The target, a putative plasmid stabilization protein from Nostocales: MWKVEYTKKFLKELADLPQDVQARIEPIVFQELESENPFDLGYLQKMKGYDDKYKIRVGDYRIGISIDKETQTLICQRVAHRKDIYRTFP

The starting binder, a nanobody (VHH) of 116 residues: QLQLVESGGGLVQAGGSMRLSCAASGTEPIVVAGWHRQAPGKQRELVAKIFIYGTNYDDSVKGRFTISRDNTKNTVYLQMNSLKVEDTAVYYCAAIVLSEYARAYWGQGTQVTVSS

Folding the sequences together gives this model.
Amino acid sequence: MWKVEYTKKFLKELADLPQDVQARIEPIVFQELESENPFDLGYLQKMKGYDDKYKIRVGDYRIGISIDKETQTLICQRVAHRKDIYRTFP
Amino acid sequence: QLQLVESGGGLVQAGGSMRLSCAASGTEPIVVAGWHRQAPGKQRELVAKIFIYGTNYDDSVKGRFTISRDNTKNTVYLQMNSLKVEDTAVYYCAAIVLSEYARAYWGQGTQVTVSS
Repeated sequence: MWKVEYTKKFLKELADLPQDVQARIEPIVFQELESENPFDLGYLQKMKGYDDKYKIRVGDYRIGISIDKETQTLICQRVAHRKDIYRTFP
Repeated sequence: QLQLVESGGGLVQAGGSMRLSCAASGTEPIVVAGWHRQAPGKQRELVAKIFIYGTNYDDSVKGRFTISRDNTKNTVYLQMNSLKVEDTAVYYCAAIVLSEYARAYWGQGTQVTVSS
């Protein structure tokens, strides 16, 4: 039921990550999040102060996700090292 | 408008091989792609998916099918070996391309029929 969409910025940032990090992130964002209820997977951590922003931790990297509850859509917005991600996400 | 065009299906004897192709019509590179199949009276199921650095296969096809890509042709392939009658289905390509707002696109399907 939940749809997953990806920004161009996310896809370009993912492609620039170290290869081993890309290999760990790809199954999560391109397969596992495509579930009937991605919030039951245990990956999504709600960001304090936001009703519609979540993160996924993968080692030293973070995936910034926004949701649209009206359309039941997860949007992979950004991915970066934990030291950098919060300058641009949310 | 982006189109995915499948080709390579047809009739093949059990134990035979077949290669499916899926070409994207636009200039935007394929990021992630997959093959799905739907047999008569069954739900559509994932067969294989190819990421930038990884692949995933349904257990029923592991060791027999290989998904691959040629980024210079913006094309994804499914090499099917040791085909079984149970592999008979319409095979659909799906892909995400690098665009401002990426989502999955689907082909119209190609029939694969495996005869005993």

Residues were numbered sequentially along each chain, without an antibody numbering scheme. All structures and effects on binding came from computation, and none was measured.

The modelled site had two adjoining parts. The nanobody's CDR2 lay along a mostly helical stretch of the target, from Gln19 to Glu34, while CDR3 met the target strand carrying Glu5 and Tyr6 and the helix carrying Lys8 and Leu11. Between them, CDR1 rested on target Leu11 and Phe30. Each variant was made from and compared with the current lead, the best design up to that point.

## Variant 1: E100D

The CDR3 substitution E100D was predicted to leave binding essentially unchanged. Binder Glu100 formed a backbone-to-backbone hydrogen bond with target Lys8, and aspartate kept it. A bond between main chains can often survive the shortening of a side chain. The starting design remained the current lead.

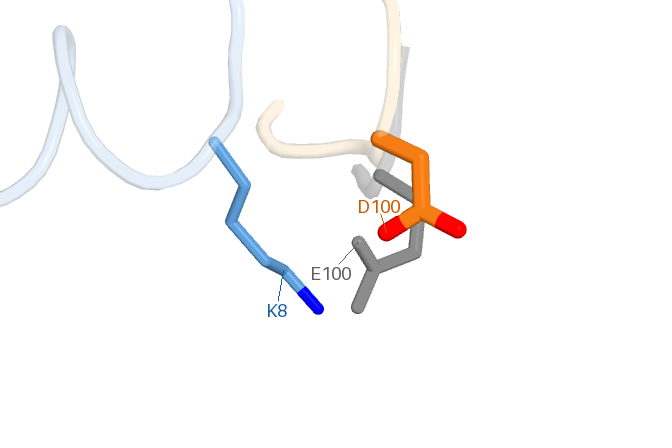
E100D beside target Lys8, with the old side chain in gray, the new one in orange and the target in blue. Dashes in these pictures mark polar contacts in a single prediction; the text follows the consensus of the predictions, so the two can differ.

## Variant 2: Y53D

In CDR2, Y53D was predicted to weaken binding. Binder Tyr53 had rested against target Gln19 and Gln22 while its backbone hydrogen-bonded to target Glu26. The variant could not be placed reliably, but losing the ring and bringing a negative charge near that glutamate were both plausible costs. Tyrosine was retained.

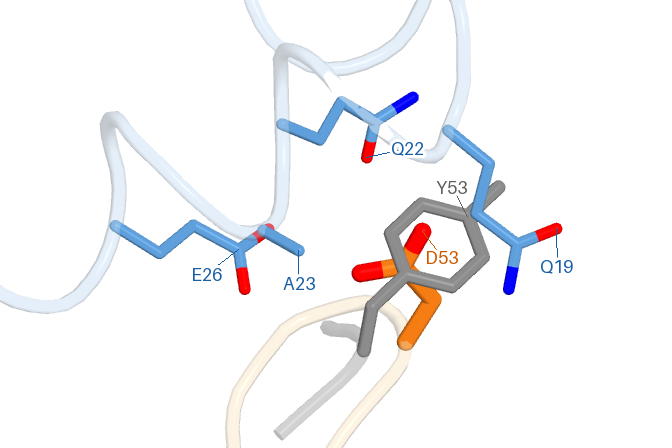
Y53D with target Gln19, Gln22, Ala23 and Glu26.

## Variant 3: F51D and Y53S

Combining F51D with Y53S weakened predicted binding, and neither was kept. The pair removed two aromatic rings from CDR2, including that of Phe51, which had covered target Glu26 and Phe30. No dependable pose emerged. Small polar side chains probably could not replace the lost packing, although the effects of the two substitutions could not be separated.

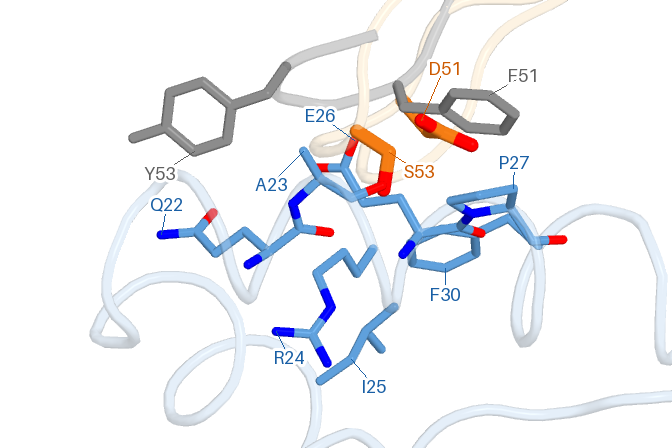
F51D and Y53S laid onto the earlier design's pose, with target residues including Gln22, Glu26 and Phe30.

## Variant 4: G54K and S99H

G54K in CDR2 and S99H in CDR3 were together predicted to weaken binding. Binder Gly54 had only grazed target Glu26, as binder Ser99 had target Lys8. Such faint contacts did not explain the result, and the variant's position on the target was uncertain. The current lead stood.

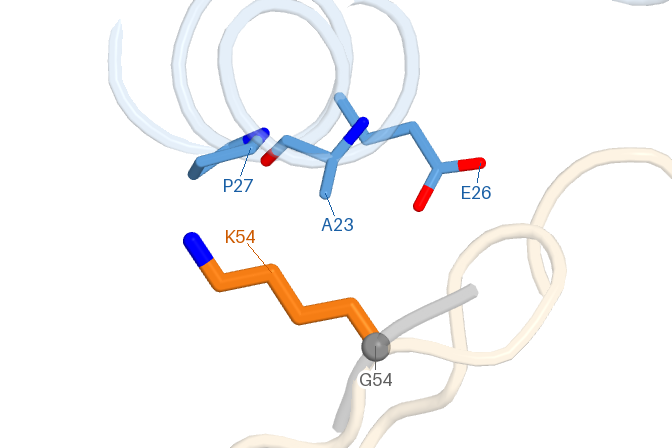
G54K laid onto the earlier design's pose, with target Ala23, Glu26 and Pro27.

## Variant 5: Y101F

Y101F made no appreciable difference to predicted binding and was not adopted. In CDR3, Tyr101 had leaned against target Glu5 and hydrogen-bonded to it, whereas phenylalanine, which lacks the hydroxyl, found no consistent contact. The interaction with this strand residue therefore appeared to contribute little.

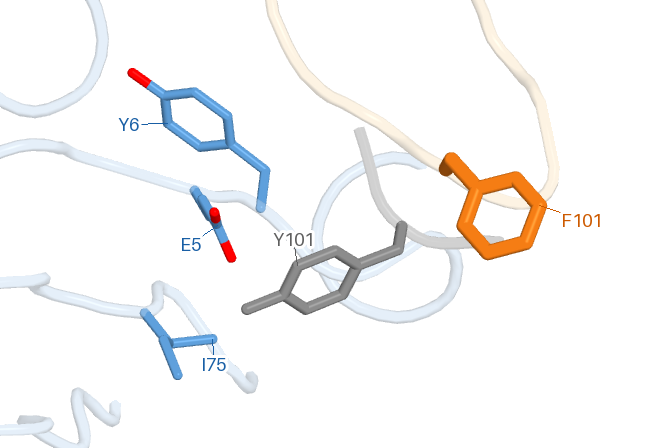
Y101F with target Glu5, Tyr6 and Ile75.

## Variant 6: Y53P

Weaker binding was predicted for Y53P, which was set aside. The variant had no trustworthy pose, so the cause could only be inferred. Proline lacks both the aromatic ring that had met target Gln19 and Gln22 and a backbone NH to offer target Glu26. Loss of the ring was the feature it shared with aspartate and serine at this position.

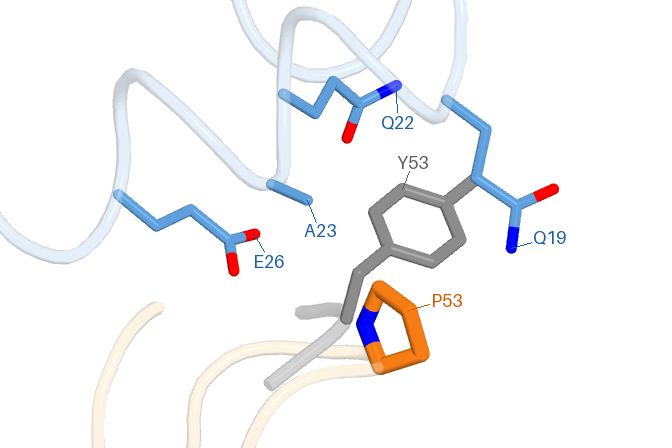
Y53P laid onto the earlier design's pose, with target Gln19, Gln22, Ala23 and Glu26.

## Variant 7: A102L

The CDR3 substitution A102L was predicted to weaken binding. Binder Ala102 had sat against target Tyr6, with a hydrogen bond joining their backbones. So close an approach to a strand may leave room for a methyl group but not for leucine, though the variant's pose was too uncertain to confirm crowding. Alanine stayed.

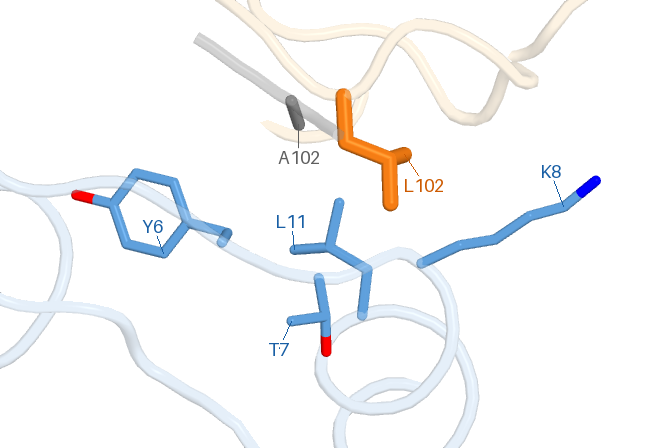
A102L with target Tyr6, Thr7, Lys8 and Leu11.

## Variant 8: I52T

The CDR2 substitution I52T was predicted to strengthen binding greatly. Binder Ile52 had hydrogen-bonded to target Glu26 through its backbone while pressing a hydrocarbon side chain against that acidic residue. Threonine preserved the backbone bond and added one from its hydroxyl, and nearby, binder Lys49 gained packing against target Gln31. A polar neighbor probably suited the carboxylate better than a nonpolar one. This variant became the current lead.

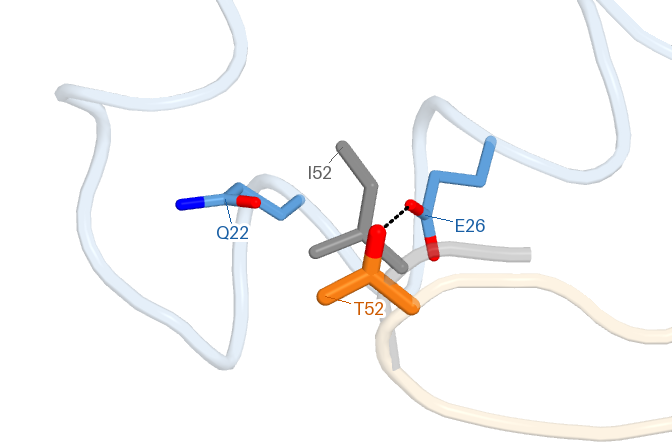
I52T with target Gln22 and Glu26.

## Variant 9: V32P and Y101N

Together, V32P and Y101N sharply weakened predicted binding, and the pair was dropped. In CDR1, Pro32 still met target Phe30, but neighboring Val31 lost its packing against target Leu11 and Phe30, and binder Lys49 no longer rested on target Gln31. Binder Tyr101 only brushed target Tyr6 in the current lead, and asparagine lay just as loosely along target Glu5 to Thr7. Proline may have distorted CDR1, but this variant alone could not assign the cause.

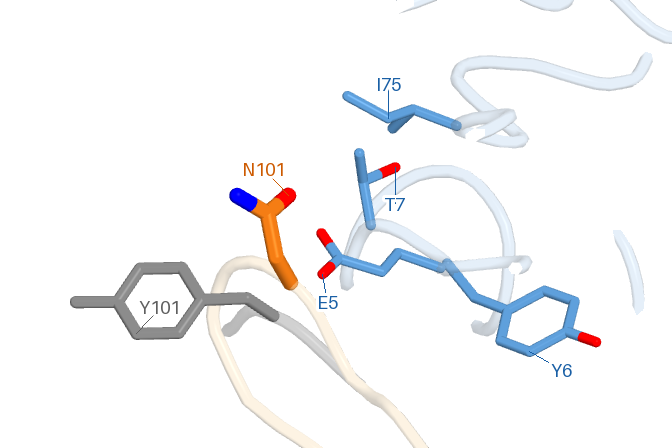
Y101N with target Glu5, Tyr6, Thr7 and Ile75.

## Variant 10: S99I

With S99I, predicted binding stayed about level. Binder Ser99 had scarcely reached target Lys8, and isoleucine only skimmed target Tyr6 and Lys8, while binder Lys49 lost its packing with target Gln31. The added hydrophobic bulk apparently found little to cover at this CDR3 position, and serine was kept.

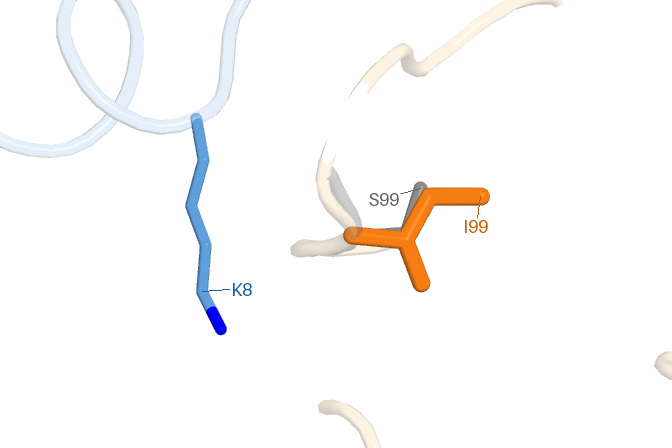
S99I with target Lys8.

## Variant 11: V31F

V31F, in CDR1, was predicted to weaken binding severely. Valine had contacted target Leu11 and Phe30, and phenylalanine reached target Leu14 and Ala15 as well. Binder Thr52 also gained packing and a hydrogen bond with target Gln22. However, target Lys8 lost both its packing with binder Leu98 and its backbone bond to binder Glu100, and binder Lys49 no longer lay against target Gln31. The ring seemed to win its contacts by shifting the rest of the interface. Valine was retained.

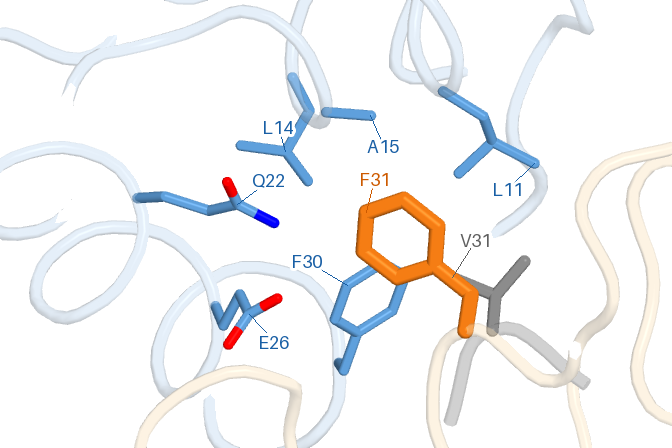
V31F with target residues including Leu11, Leu14, Ala15 and Phe30.

## Variant 12: I96V and L98F

The CDR3 pair I96V and L98F was predicted to strengthen binding. Shortening binder Ile96 to valine kept the contact with target Tyr6 and gave up that with target Phe30. Binder Phe98 covered target Lys8 and Leu11, as leucine had, and extended to target Lys12. A broad ring can lie well on leucine and the hydrocarbon stems of lysines, which may have helped, but neither substitution was tested alone. Both joined I52T in the current lead.

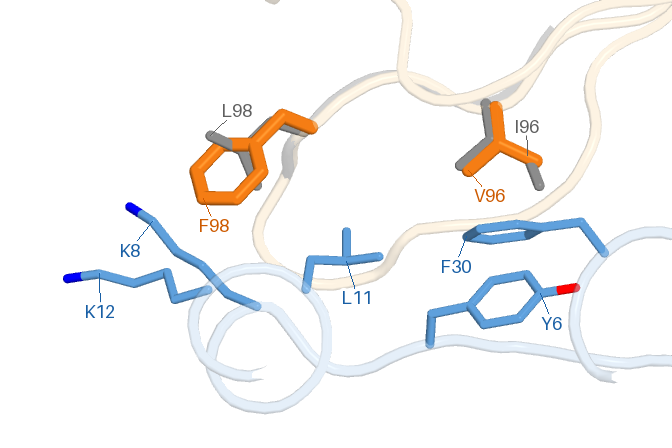
I96V and L98F with target Tyr6, Lys8, Leu11, Lys12 and Phe30.

## Variant 13: T52H

T52H had little effect on predicted binding and was not carried forward. Histidine kept the backbone hydrogen bond to target Glu26 but lacked the side-chain bond made by threonine. That particular bond thus seemed dispensable here, and the earlier gain may have owed more to replacing isoleucine with a polar residue beside the charge.

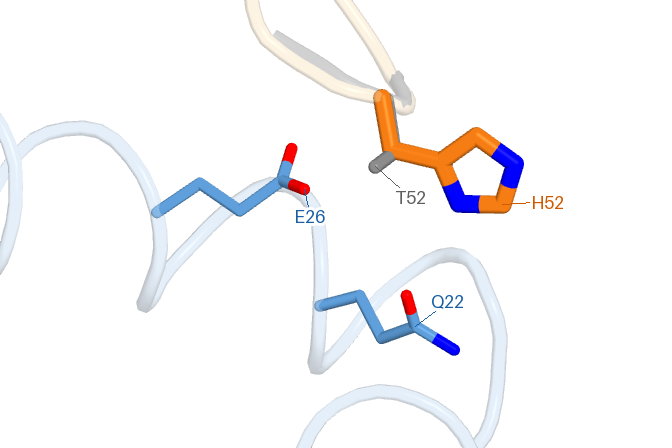
T52H with target Gln22 and Glu26.

## Variant 14: T52S and S99T

Binding was predicted to hold steady with T52S and S99T. Binder Ser52 reproduced threonine's backbone and side-chain hydrogen bonds to target Glu26, consistent with a preference for polarity there. Binder Thr99, like the serine it replaced, stayed at the fringe of target Lys8 and Leu11. The current lead was unchanged.

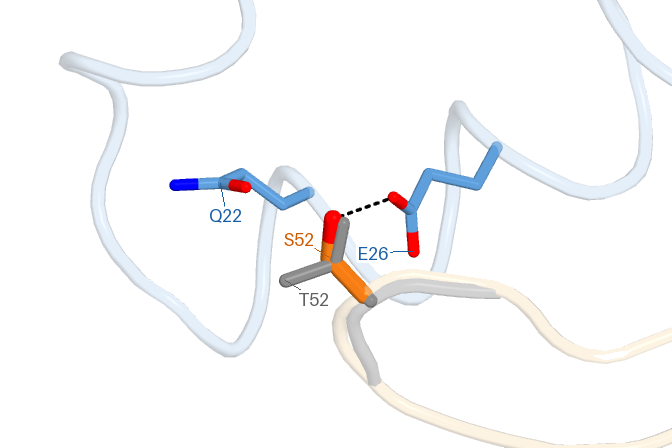
T52S with target Gln22 and Glu26.

## Variant 15: V97F

The prediction for V97F was essentially neutral. Although it lay between two CDR3 residues that packed against the target, binder position 97 made only glancing contact with target Leu11 as either valine or phenylalanine. Its side chain probably pointed away from the interface, and the substitution was not kept.

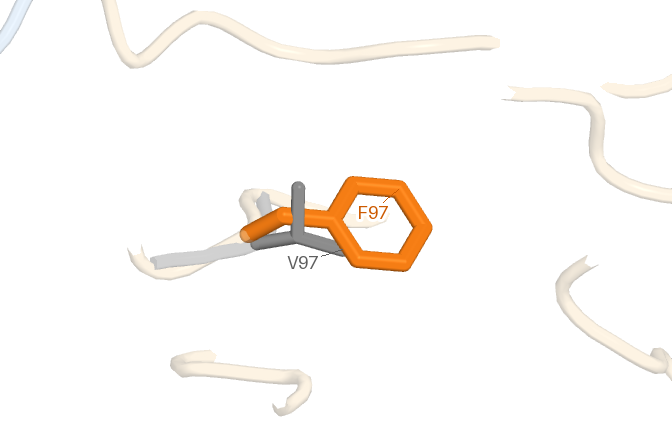
V97F, with no target residue close enough to be drawn.

## Variant 16: Y53N and E100D

Much weaker binding was predicted for Y53N with E100D, and both were discarded. In the current lead, binder Tyr53 spread over target Gln19, Gln22 and Ala23, whereas binder Glu100 was only marginally in touch with target Tyr6 to Lys8. The variant could not be positioned with confidence. Loss of the ring was the likelier cause, since E100D alone had been neutral, although that test was made in the starting design.

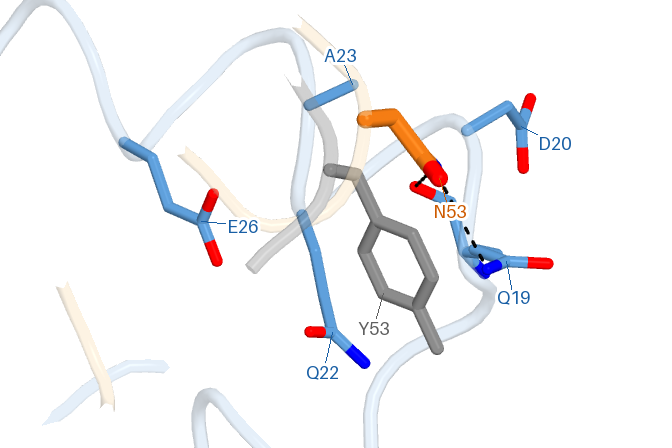
Y53N with target Gln19, Asp20, Gln22, Ala23 and Glu26.

## Variant 17: F51I

F51I was predicted to weaken binding substantially. Binder Phe51 had lain across Glu26, Pro27 and Phe30 on the target helix, and with isoleucine no reliable pose was found. Hydrophobicity alone appeared insufficient, perhaps because a branched side chain could not match the reach and flat face of the ring. Phenylalanine stayed.

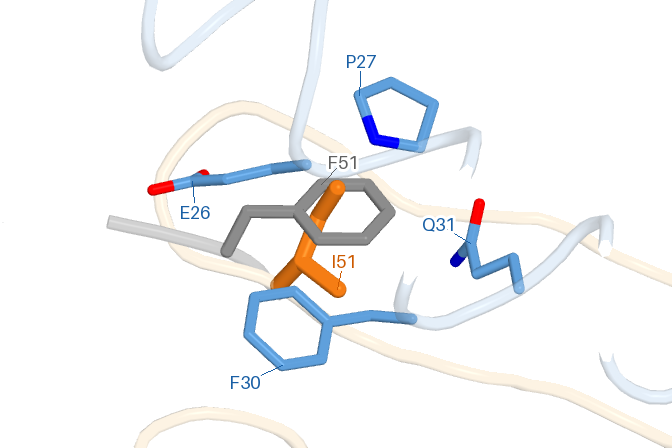
F51I with target Glu26, Pro27, Phe30 and Gln31.

## Variant 18: Y101N

On its own, Y101N was predicted to strengthen binding, and it entered the current lead. Tyrosine and asparagine both made only slight contact with target Tyr6, so the contacts did not account for the gain. The result pointed toward V32P as the problem in variant 9, with the caution that CDR3 had changed in between.

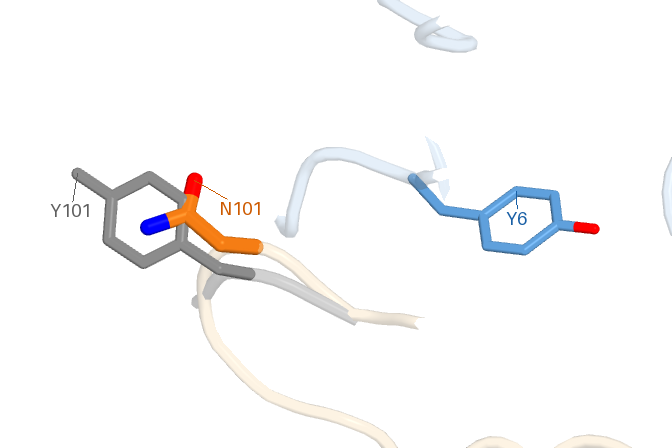
Y101N with target Tyr6.

## The resulting design

Variant 18 was the best design overall. It carried I52T, I96V, L98F and Y101N, had a confidently modelled interface, and was predicted to bind far more strongly than the starting nanobody.

Its sequence: QLQLVESGGGLVQAGGSMRLSCAASGTEPIVVAGWHRQAPGKQRELVAKIFTYGTNYDDSVKGRFTISRDNTKNTVYLQMNSLKVEDTAVYYCAAVVFSENARAYWGQGTQVTVSS

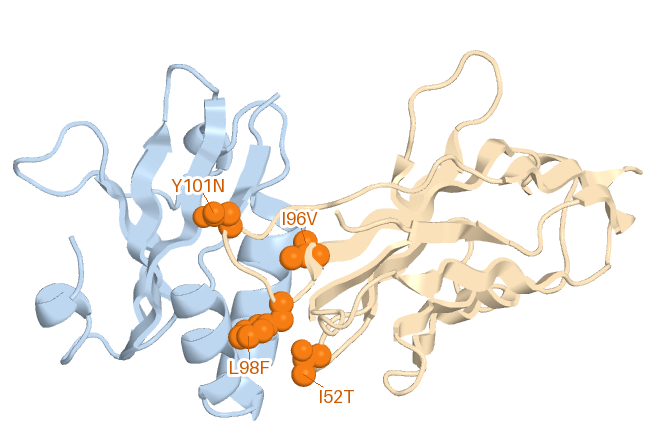
The whole final complex, with the target in pale blue, the binder in pale orange and the side chains that differ from the start as orange spheres.

## What the target wanted from a binder

In CDR2, the predictions favored a polar residue between two aromatic ones. Binder Phe51 covered target Glu26, Pro27 and Phe30, and binder Tyr53 covered target Gln19, Gln22 and Ala23. Between them, threonine suited target Glu26 far better than isoleucine, with serine and histidine comparable to threonine. Binder Lys49 added a salt bridge to target Glu34, and binder Asn56 and framework Leu46 met target Gln31, but these positions were never varied.

Elsewhere, the predictions favored small side chains where the binder approached closely: Val31 and Val32 at the hydrophobic patch of target Leu11 and Phe30, and Ala102 against target Tyr6. Binder Val96 and Phe98 were preferred as a pair, with the ring on target Lys8, Leu11 and Lys12. Asparagine was favored at binder position 101, while positions 97, 99 and 100 tolerated the single substitutions tried.

The changes to avoid, by these predictions, were removing either the Phe51 or the Tyr53 ring, enlarging binder Val31 or Ala102, pairing G54K with S99H, and probably placing proline at binder position 32.